Biochemist: What surface of the target does the binder cover?

Structural biologist: A mostly helical face of a bacterial anti-sigma factor antagonist, where hydrophobic side chains lie among serines, threonines and basic residues. The binder is a nanobody. All the structures here are computed, and the verdicts on binding are drawn from those models rather than measured.

Biochemist: The target sequence is MEIQQREQEGVLVFELSGKIIGGPDASKINDKLHEFSESGHLHVVADLSKVNWMNSSGLGIIISALTTVRNAGGELKIAAATEKIKNLLTITKLTNVIKLYDTVEEAIADF

The starting nanobody is DVQLQASGGGSVQAGGSLRLSCVASQNIDDIALMGWYRQVPGSQRERVALIIADDTDYAGSVEGRFTISRDNAKNSIYLQMNNLKPEDSAVYYCRALAKRDYWGQGTQVTVSS

Structure prediction before any mutation:
């Protein structure tokens, strides 16, 4: 899994690429979220436009990120997931917990 | 109003076992996640074991020693903890994440060397 980040309009955007299946990349995301929350940036978007596969450990990464952000008083949104990933998030009921958006811009605007 | 009731904690010597239980007071629809977290004083709650969609996810420090399971007919989840170590001493909290985020009151686990 490749991870890119940027700040856009005061929102931290994580661009995730490839397969989200757990492993050492989970700690990288959590470390960056802790740094961001300490600096007072509480709004986060996960851009899944380049994610082609996710398993239950990958869902655990997303839930851990959500938990970290919400404990800091923030919110995590998901943007640009492919149809395959949207279906996975729906079947696992994660769409009841995290709001999904078609684009990063829509997610940022709805903060 | 849904309540999660955690039980089964206690004191045990290192190498021992405990089984934690968590019972919901009523059925919770559309659960995305159920599981166990733990907390030592002065630290944040840490993930222990989760059930996400029908798959399990474990923290590395407990993998191979702890087993999470559920019984939907009893609105319950369990944590079987084997080969316990002093480092496992903590308050254990169960969680059910759905449209609302439900947490149990915690149950103390103490492992003496």
């Amino acid at each position: 899994m490749e991870i890119q980040q940027r700040e856009q309009e005061g929102v931290l955007v994580f661009e995730l690429s490839g397969k989200i299946i757990g492993g050492p990349d989970a700690s990288k995301i959590n470390d960056k979220l802790h740094e961001f929350s300490e600096s007072g940036h509480l709004h986060v978007v996960a851009d899944l436009s380049k994610v082609n596969w996710m398993n239950s450990s990958g869902l655990g990464i997303i839930i851990s990120a959500l938990t970290t952000v919400r404990n800091a008083g923030g919110e995590l949104k998901i943007a640009a997931a492919t149809e395959k990933i949207k279906n996975l998030l729906t079947i696992t009921k994660l769409t009841n917990v995290i709001k999904l958006y078609d684009t990063v811009e829509e997610a940022i605007a709805d903060f | 109003d849904v309540q999660l009731q955690a039980s089964g904690g206690g004191s045990v010597q290192a190498g021992g076992s405990l089984r934690l239980s968590c019972v919901a007071s009523q059925n919770i629809d559309d659960i995305a996640l159920m599981g166990w977290y733990r907390q030592v004083p002065g630290s944040q709650r840490e993930r222990v074991a989760l059930i996400i969609a029908d798959d399990t996810d474990y923290a590395g420090s407990v993998e191979g020693r702890f087993t999470i399971s559920r019984d939907n007919a009893k609105n319950s989840i369990y944590l079987q903890m084997n080969n316990l170590k002093p480092e496992d001493s903590a308050v254990y909290y169960c969680r059910a994440l759905a449209k609302r985020d439900y947490w149990g009151q915690g149950t103390q686990v103490t492992v003496s060397s």

Numbering sequentially along each chain, without an antibody scheme, how do they meet?

Structural biologist: In the nanobody's CDR1, Asp30 forms a salt bridge with target Lys93, Ala32 rests against Lys93 and Leu94, and Leu33 against Ile63. In CDR2, Ile52 meets target Leu59 and Ala53 meets Thr92. In CDR3, Arg95 hydrogen-bonds to target Thr67 and Leu97 lies on Val97. This design is the incumbent, and each replacement is in the nanobody.

Biochemist: What about aspartate 30 to leucine, alanine 32 to glutamine and leucine 33 to methionine?

Structural biologist: The mutant is a poorer predicted binder, with no dependable pose. Leucine cannot keep the salt bridge to target Lys93, and glutamine may crowd the spot alanine occupies, but the blame can't be divided.

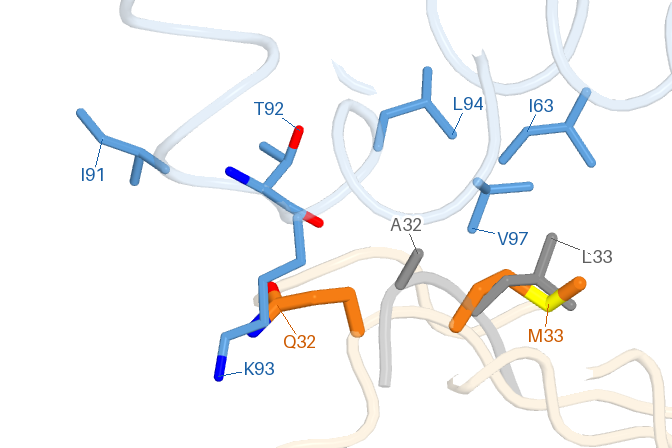
Alanine 32 to glutamine and leucine 33 to methionine near target Ile63, Lys93 and Leu94, with old side chains gray, new ones orange and target residues blue. In every panel, a dashed line is a polar contact in that particular model; the description keeps to bonds found in a majority of the models.

Biochemist: Alanine 32 to aspartate with leucine 33 to glycine?

Structural biologist: This is also a poorer predicted binder, and its placement is uncertain. Glycine removes the side chain covering target Ile63 and may loosen CDR1, while aspartate brings charge near Lys93 and Leu94. Their effects aren't separated.

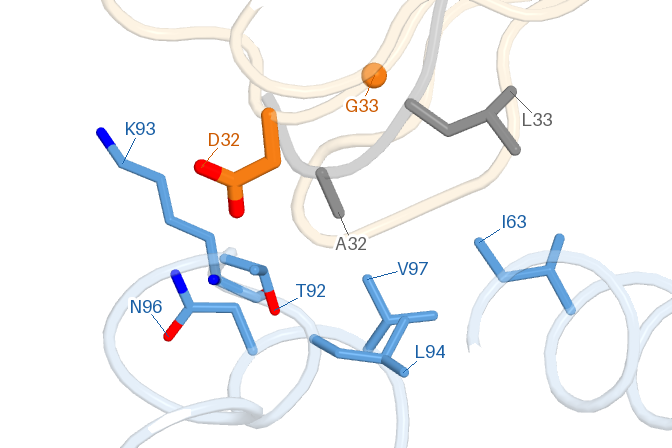
Alanine 32 to aspartate and leucine 33 to glycine, with target Ile63, Lys93 and Leu94.

Biochemist: How about aspartate 55 to alanine, arginine 95 to histidine and leucine 97 to proline?

Structural biologist: They make a poorer predicted binder that finds no clear position. Asp55, in CDR2, only grazes target Ser56, so I suspect CDR3: histidine may not reach Thr67, and proline constrains the backbone while removing the leucine from target Val97.

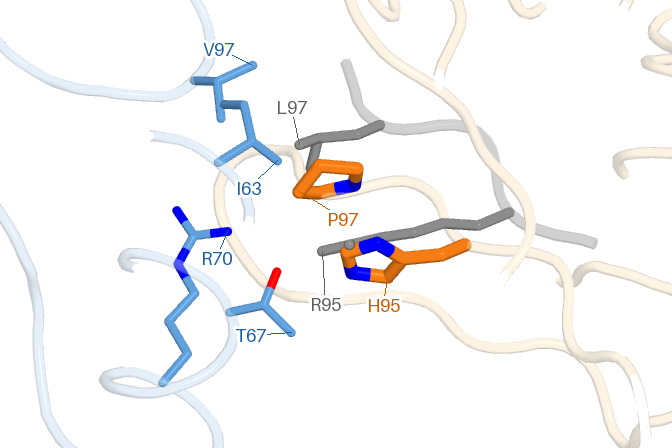
Arginine 95 to histidine and leucine 97 to proline, with target Thr67 and Val97.

Biochemist: Leucine 33 to tyrosine, aspartate 57 to proline and lysine 99 to threonine?

Structural biologist: The result is a poorer predicted binder, without a trustworthy complex. Asp57 in CDR2 and Lys99 in CDR3 only brush target Ser57 and Asn96, respectively. Tyrosine may fit badly against target Ile63, or proline may distort CDR2.

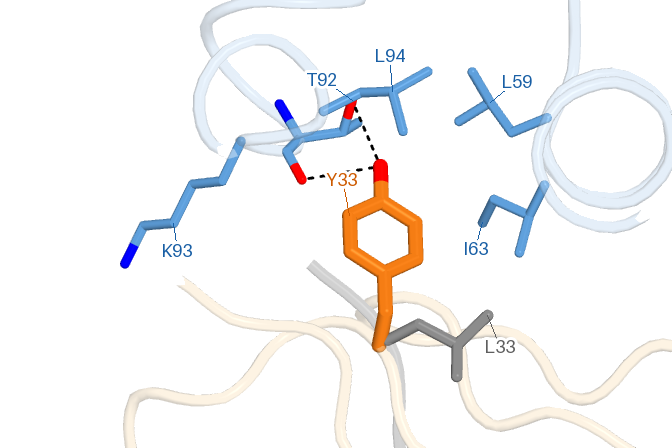
Leucine 33 to tyrosine, with target Leu59, Ile63 and Leu94.

Biochemist: And aspartate 55 to tyrosine, arginine 95 to lysine and leucine 97 to phenylalanine?

Structural biologist: That mutant is a comparable predicted binder, so the incumbent stays. In a shifted pose, Tyr55 lies across target Ser56, Gly60 and Ile63, and Phe97 reaches Thr67 as well as Val97. Backbone hydrogen bonds appear from nanobody Asp29 to Lys93 and from Ala98 to Arg70. Lys95, however, loses the bond to Thr67 and merely skims Asn71. Gains and losses may cancel.

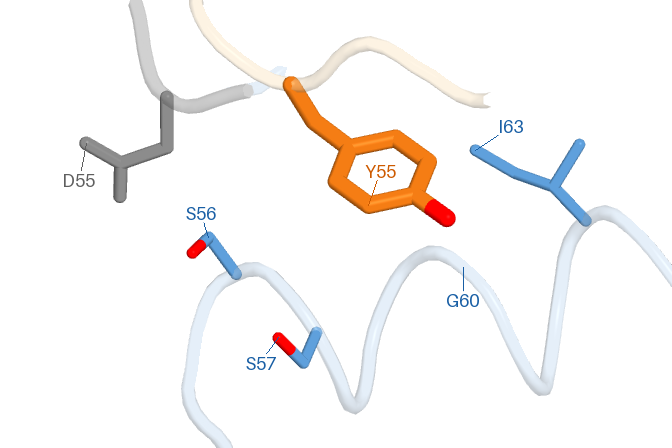
Aspartate 55 to tyrosine, with target Ser56, Gly60 and Ile63.

Biochemist: Aspartate 30 to glutamine, threonine 56 to phenylalanine and aspartate 57 to tyrosine?

Structural biologist: We get a poorer predicted binder with an unresolved pose. Glutamine lacks the charge that pairs with target Lys93. The rings arrive in CDR2, where Thr56 has no lasting contact and Asp57 hardly any, and may find nowhere to nestle.

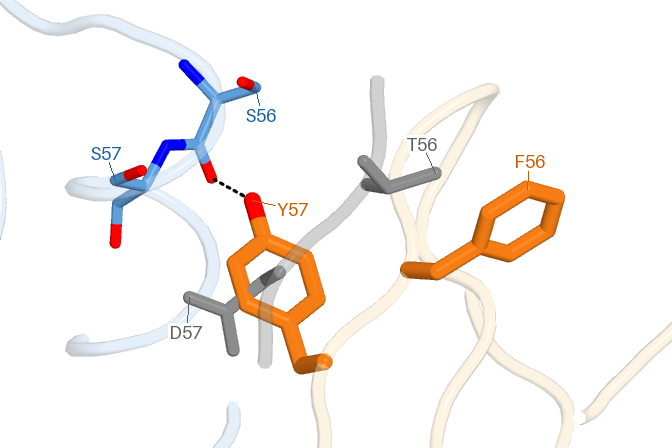
Threonine 56 to phenylalanine and aspartate 57 to tyrosine, with target Ser56 and Ser57.

Biochemist: What of isoleucine 31 to arginine in CDR1 and alanine 98 to aspartate in CDR3?

Structural biologist: It is neither a better nor a poorer predicted binder, and is set aside. Both original residues make only glancing contact. Arg31 now leans on target Ile91 but puts positive charge near Lys93, while Asp98 makes a backbone hydrogen bond to Asn96. The nanobody moves, its Asp29 gaining a salt bridge to Lys93 and its Ala53 leaving Thr92, apparently an even trade.

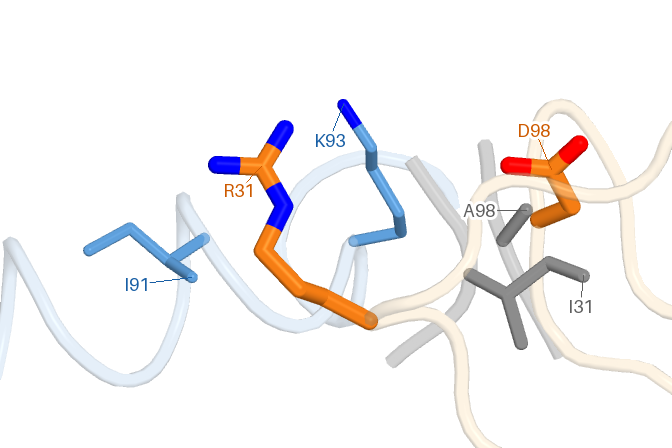
Isoleucine 31 to arginine and alanine 98 to aspartate, with target Ile91 and Lys93.

Biochemist: Aspartate 30 to serine, isoleucine 31 to phenylalanine and lysine 99 to proline?

Structural biologist: This combination is a poorer predicted binder and has no reliable docking. Serine gives up the salt bridge to target Lys93, though an added ring in CDR1 or a stiffened CDR3 could matter as much.

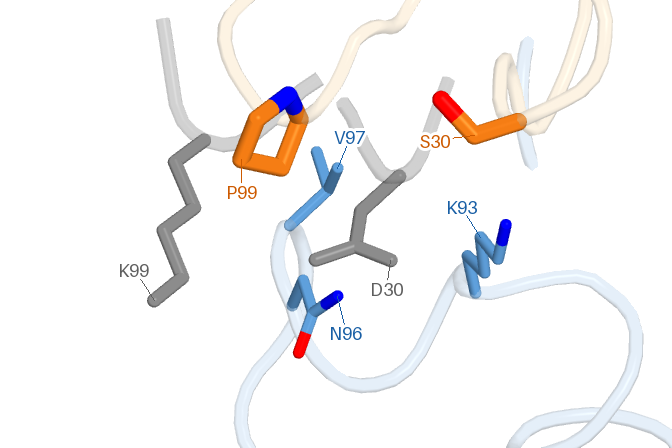
Aspartate 30 to serine and lysine 99 to proline, with target Lys93, Asn96 and Val97.

Biochemist: Take alanine 32 to valine, aspartate 55 to asparagine and arginine 95 to serine.

Structural biologist: That is a poorer predicted binder, its orientation undefined. Serine is probably too short for arginine's bond to target Thr67, but the lysine mutant loses that bond without suffering overall. Valine adds nonpolar bulk by Lys93 and Leu94, and asparagine alters a marginal contact with Ser56. The contacts leave the cause open.

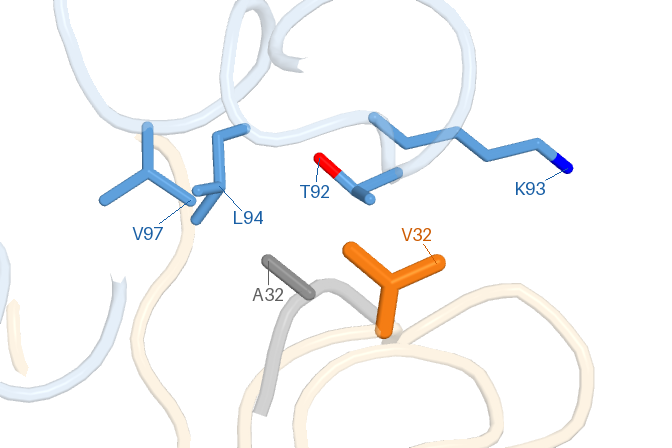
Alanine 32 to valine, with target Thr92, Lys93 and Leu94.

Biochemist: Aspartate 30 to leucine, alanine 53 to leucine and arginine 95 to tyrosine?

Structural biologist: Here too the mutant is a poorer predicted binder, with no convincing pose. It removes the charged partners of target Lys93 and Thr67 together, and leucine may be too large where alanine sits against Thr92.

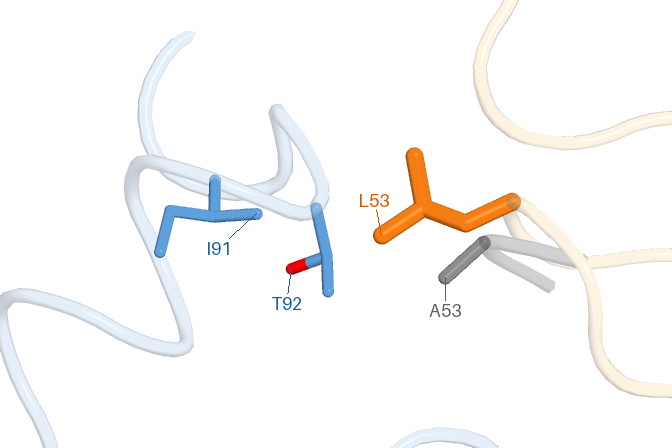
Alanine 53 to leucine, with target Ile91 and Thr92.

Biochemist: Alanine 32 to threonine with aspartate 57 to glutamate?

Structural biologist: This mutant is a far better predicted binder and becomes the incumbent. Thr32 keeps alanine's packing against target Lys93 and Leu94 and adds hydrogen bonding to the backbone of Thr92 and Lys93, which the similarly shaped valine has no hydroxyl to make. Glu57, a methylene longer than aspartate, settles against target Ser57. Either replacement or both could account for the gain.

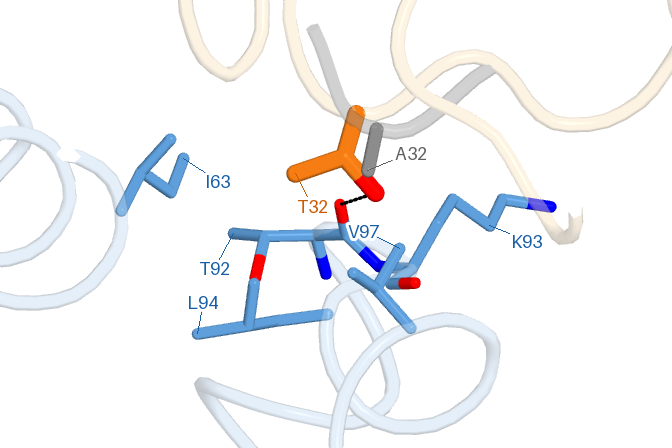
Alanine 32 to threonine, with target Thr92, Lys93 and Leu94.

Biochemist: On that background, alanine 53 to serine and alanine 98 to aspartate?

Structural biologist: It is a far poorer predicted binder, and no firm pose emerges. Serine adds a hydroxyl against target Thr92, and aspartate a charge near hydrophobic Val97. Asp98 is tolerated alongside Arg31, which casts suspicion on serine, though the background differs.

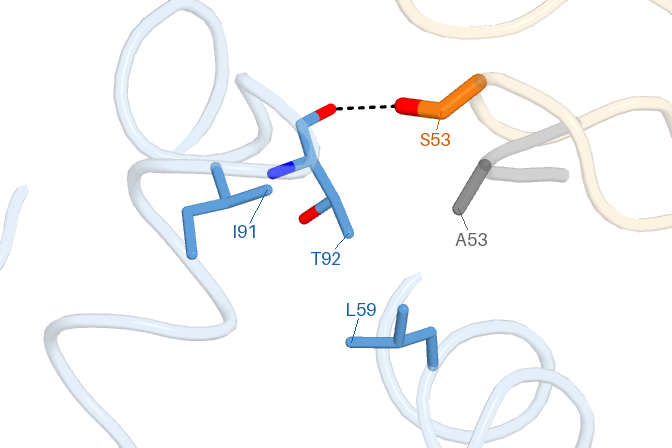
Alanine 53 to serine, with target Leu59, Ile91 and Thr92.

Biochemist: Leucine 97 to lysine and alanine 98 to proline?

Structural biologist: These yield a far poorer predicted binder that can't be placed with confidence. The incumbent's Leu97 covers target Ile63 and Val97, where burying a charge is probably costly. Proline, at a position scarcely touching Val97, may also bend CDR3.

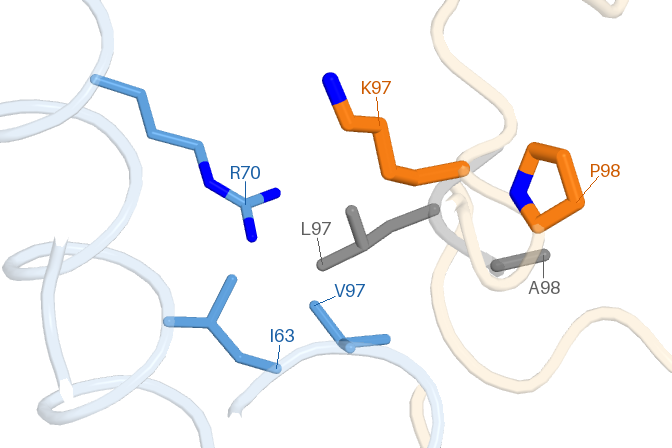
Leucine 97 to lysine and alanine 98 to proline, with target Ile63, Arg70 and Val97.

Biochemist: Threonine 32 to aspartate, arginine 95 to leucine and lysine 99 to serine?

Structural biologist: The mutant is a better predicted binder and takes over as the incumbent. That is despite Asp32 losing threonine's hydrogen bonds and keeping only the packing on target Lys93, and Leu95 barely reaching Thr67. Ser99 trades lysine's contact with Asn96 for a backbone hydrogen bond to Arg70.

The pose shifts: nanobody Leu33 moves from Ile63 onto Leu94 and Val97, framework Tyr37 hydrogen-bonds to Ser64, and Asp30 and Asp55 lose their packing on Lys93 and Ser56. I infer that the new seating matters more than any single bond. Since Asp32 works here, its earlier showing may owe more to Gly33.

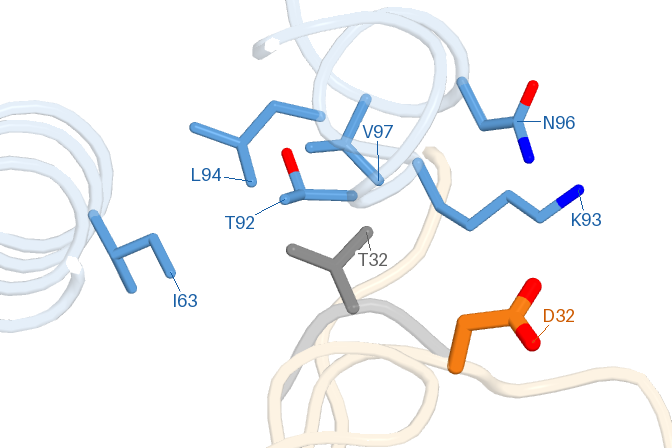
Threonine 32 to aspartate, with target Thr92, Lys93 and Leu94.

Biochemist: What about aspartate 32 to alanine, glutamate 57 to aspartate and serine 99 to lysine?

Structural biologist: That is a poorer predicted binder than the incumbent. It amounts to the starting design plus Leu95, so leucine alone doesn't deliver the full gain. Ala32 still touches target Lys93, Lys99 keeps the backbone bond to Arg70, and Asp57 keeps Ser56 while hydrogen-bonding to Ser57. But framework Arg47 loses its hydrogen bonds to target Ser64 and the Gly60 backbone, which may explain the decline.

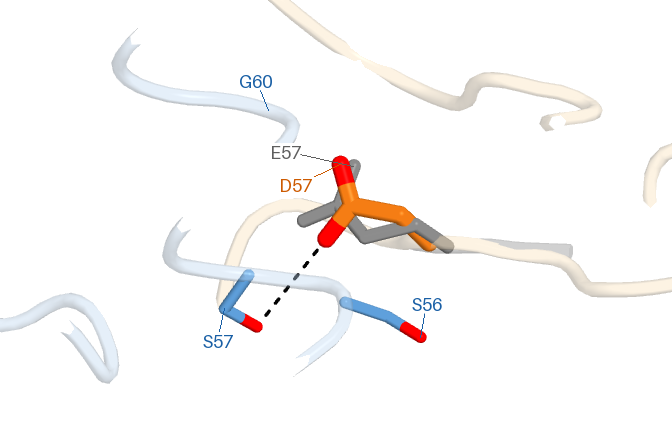
Glutamate 57 to aspartate, with target Ser56, Ser57 and Gly60.

Biochemist: Leucine 33 to proline, leucine 97 to proline and arginine 100 to methionine?

Structural biologist: The outcome is a far poorer predicted binder, lacking a credible pose. The leucines together cover target Ile63, Leu66, Leu94 and Val97, and prolines probably sacrifice that packing while straining both loops. Arg100, in CDR3, only skirts target Arg70.

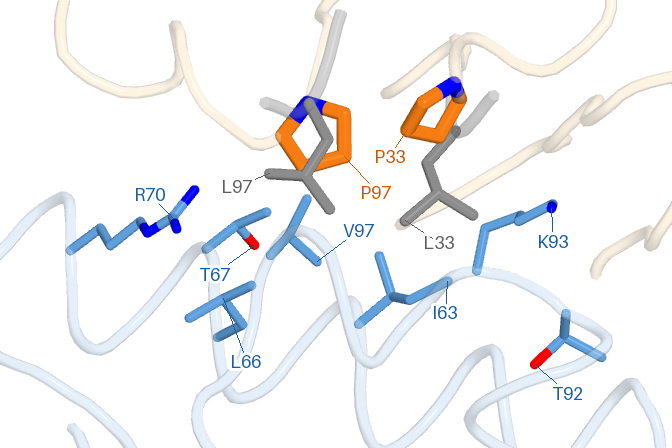
Leucine 33 to proline and leucine 97 to proline, with target Ile63, Leu66 and Val97.

Biochemist: Leucine 33 to methionine, glutamate 57 to tyrosine and arginine 100 to isoleucine?

Structural biologist: This is a far poorer predicted binder, again with no settled placement. Flexible methionine may fit target Leu94 and Val97 less snugly, and tyrosine may be too bulky at Ser56 and Ser57. Isoleucine changes only a faint contact with Arg70. None is isolated.

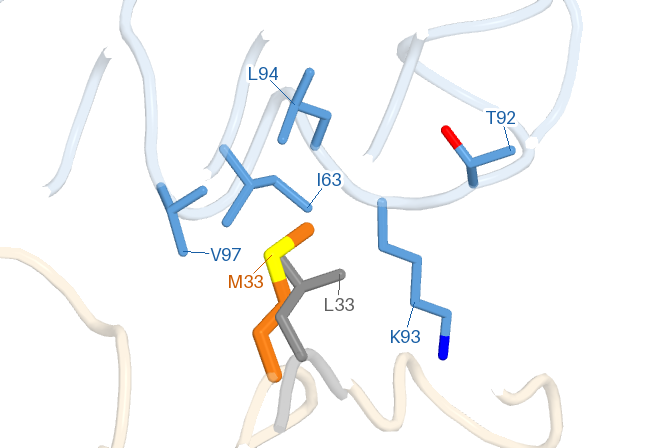
Leucine 33 to methionine, with target Ile63, Leu94 and Val97.

Biochemist: Which design is best overall?

Structural biologist: The incumbent carrying alanine 32 to aspartate, aspartate 57 to glutamate, arginine 95 to leucine and lysine 99 to serine. It is a far better predicted binder than the start, though its modelled interface is only moderately confident.

Its sequence is DVQLQASGGGSVQAGGSLRLSCVASQNIDDIDLMGWYRQVPGSQRERVALIIADDTEYAGSVEGRFTISRDNAKNSIYLQMNNLKPEDSAVYYCLALASRDYWGQGTQVTVSS

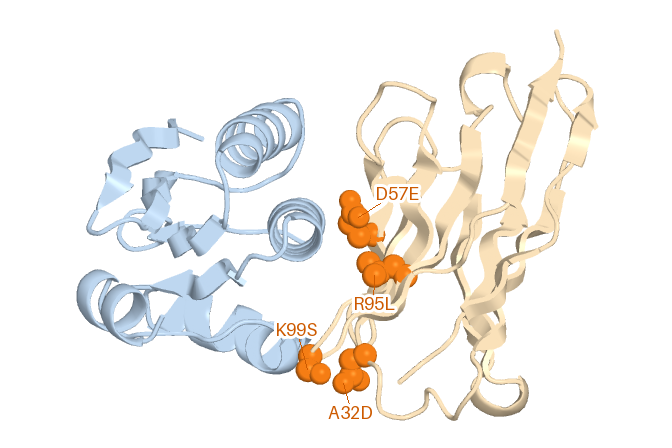
The whole final complex, with the target pale blue, the nanobody pale orange and side chains that differ from the start as orange spheres.

Biochemist: So what does this target want from a binder?

Structural biologist: The predictions favor a hydrophobic center: nanobody Leu33 and Leu97 over target Ile63, Leu66, Leu94 and Val97, Leu50 on Ile63, Ile52 on Leu59, Ile63 and Thr92, and a small Ala53 against Thr92.

Around it they favor polar partners: threonine or aspartate at nanobody position 32 beside target Lys93, glutamate at 57 on Ser56 and Ser57, and, for Arg70, a salt bridge from Asp101 and backbone hydrogen bonds from Ala98 and Ser99. The framework contributes too, with Tyr37 and Arg47 bonding to target Ser64, Gln44 to His34, and Trp103 resting on Thr67. The starting contacts of Asp30 and Arg95 appear dispensable once the pose shifts.

They disfavor prolines in the binding loops, replacing Leu33 or Ala53, charge at nanobody position 97 and tyrosine at 57. Because the replacements always come in groups, those warnings are inferences.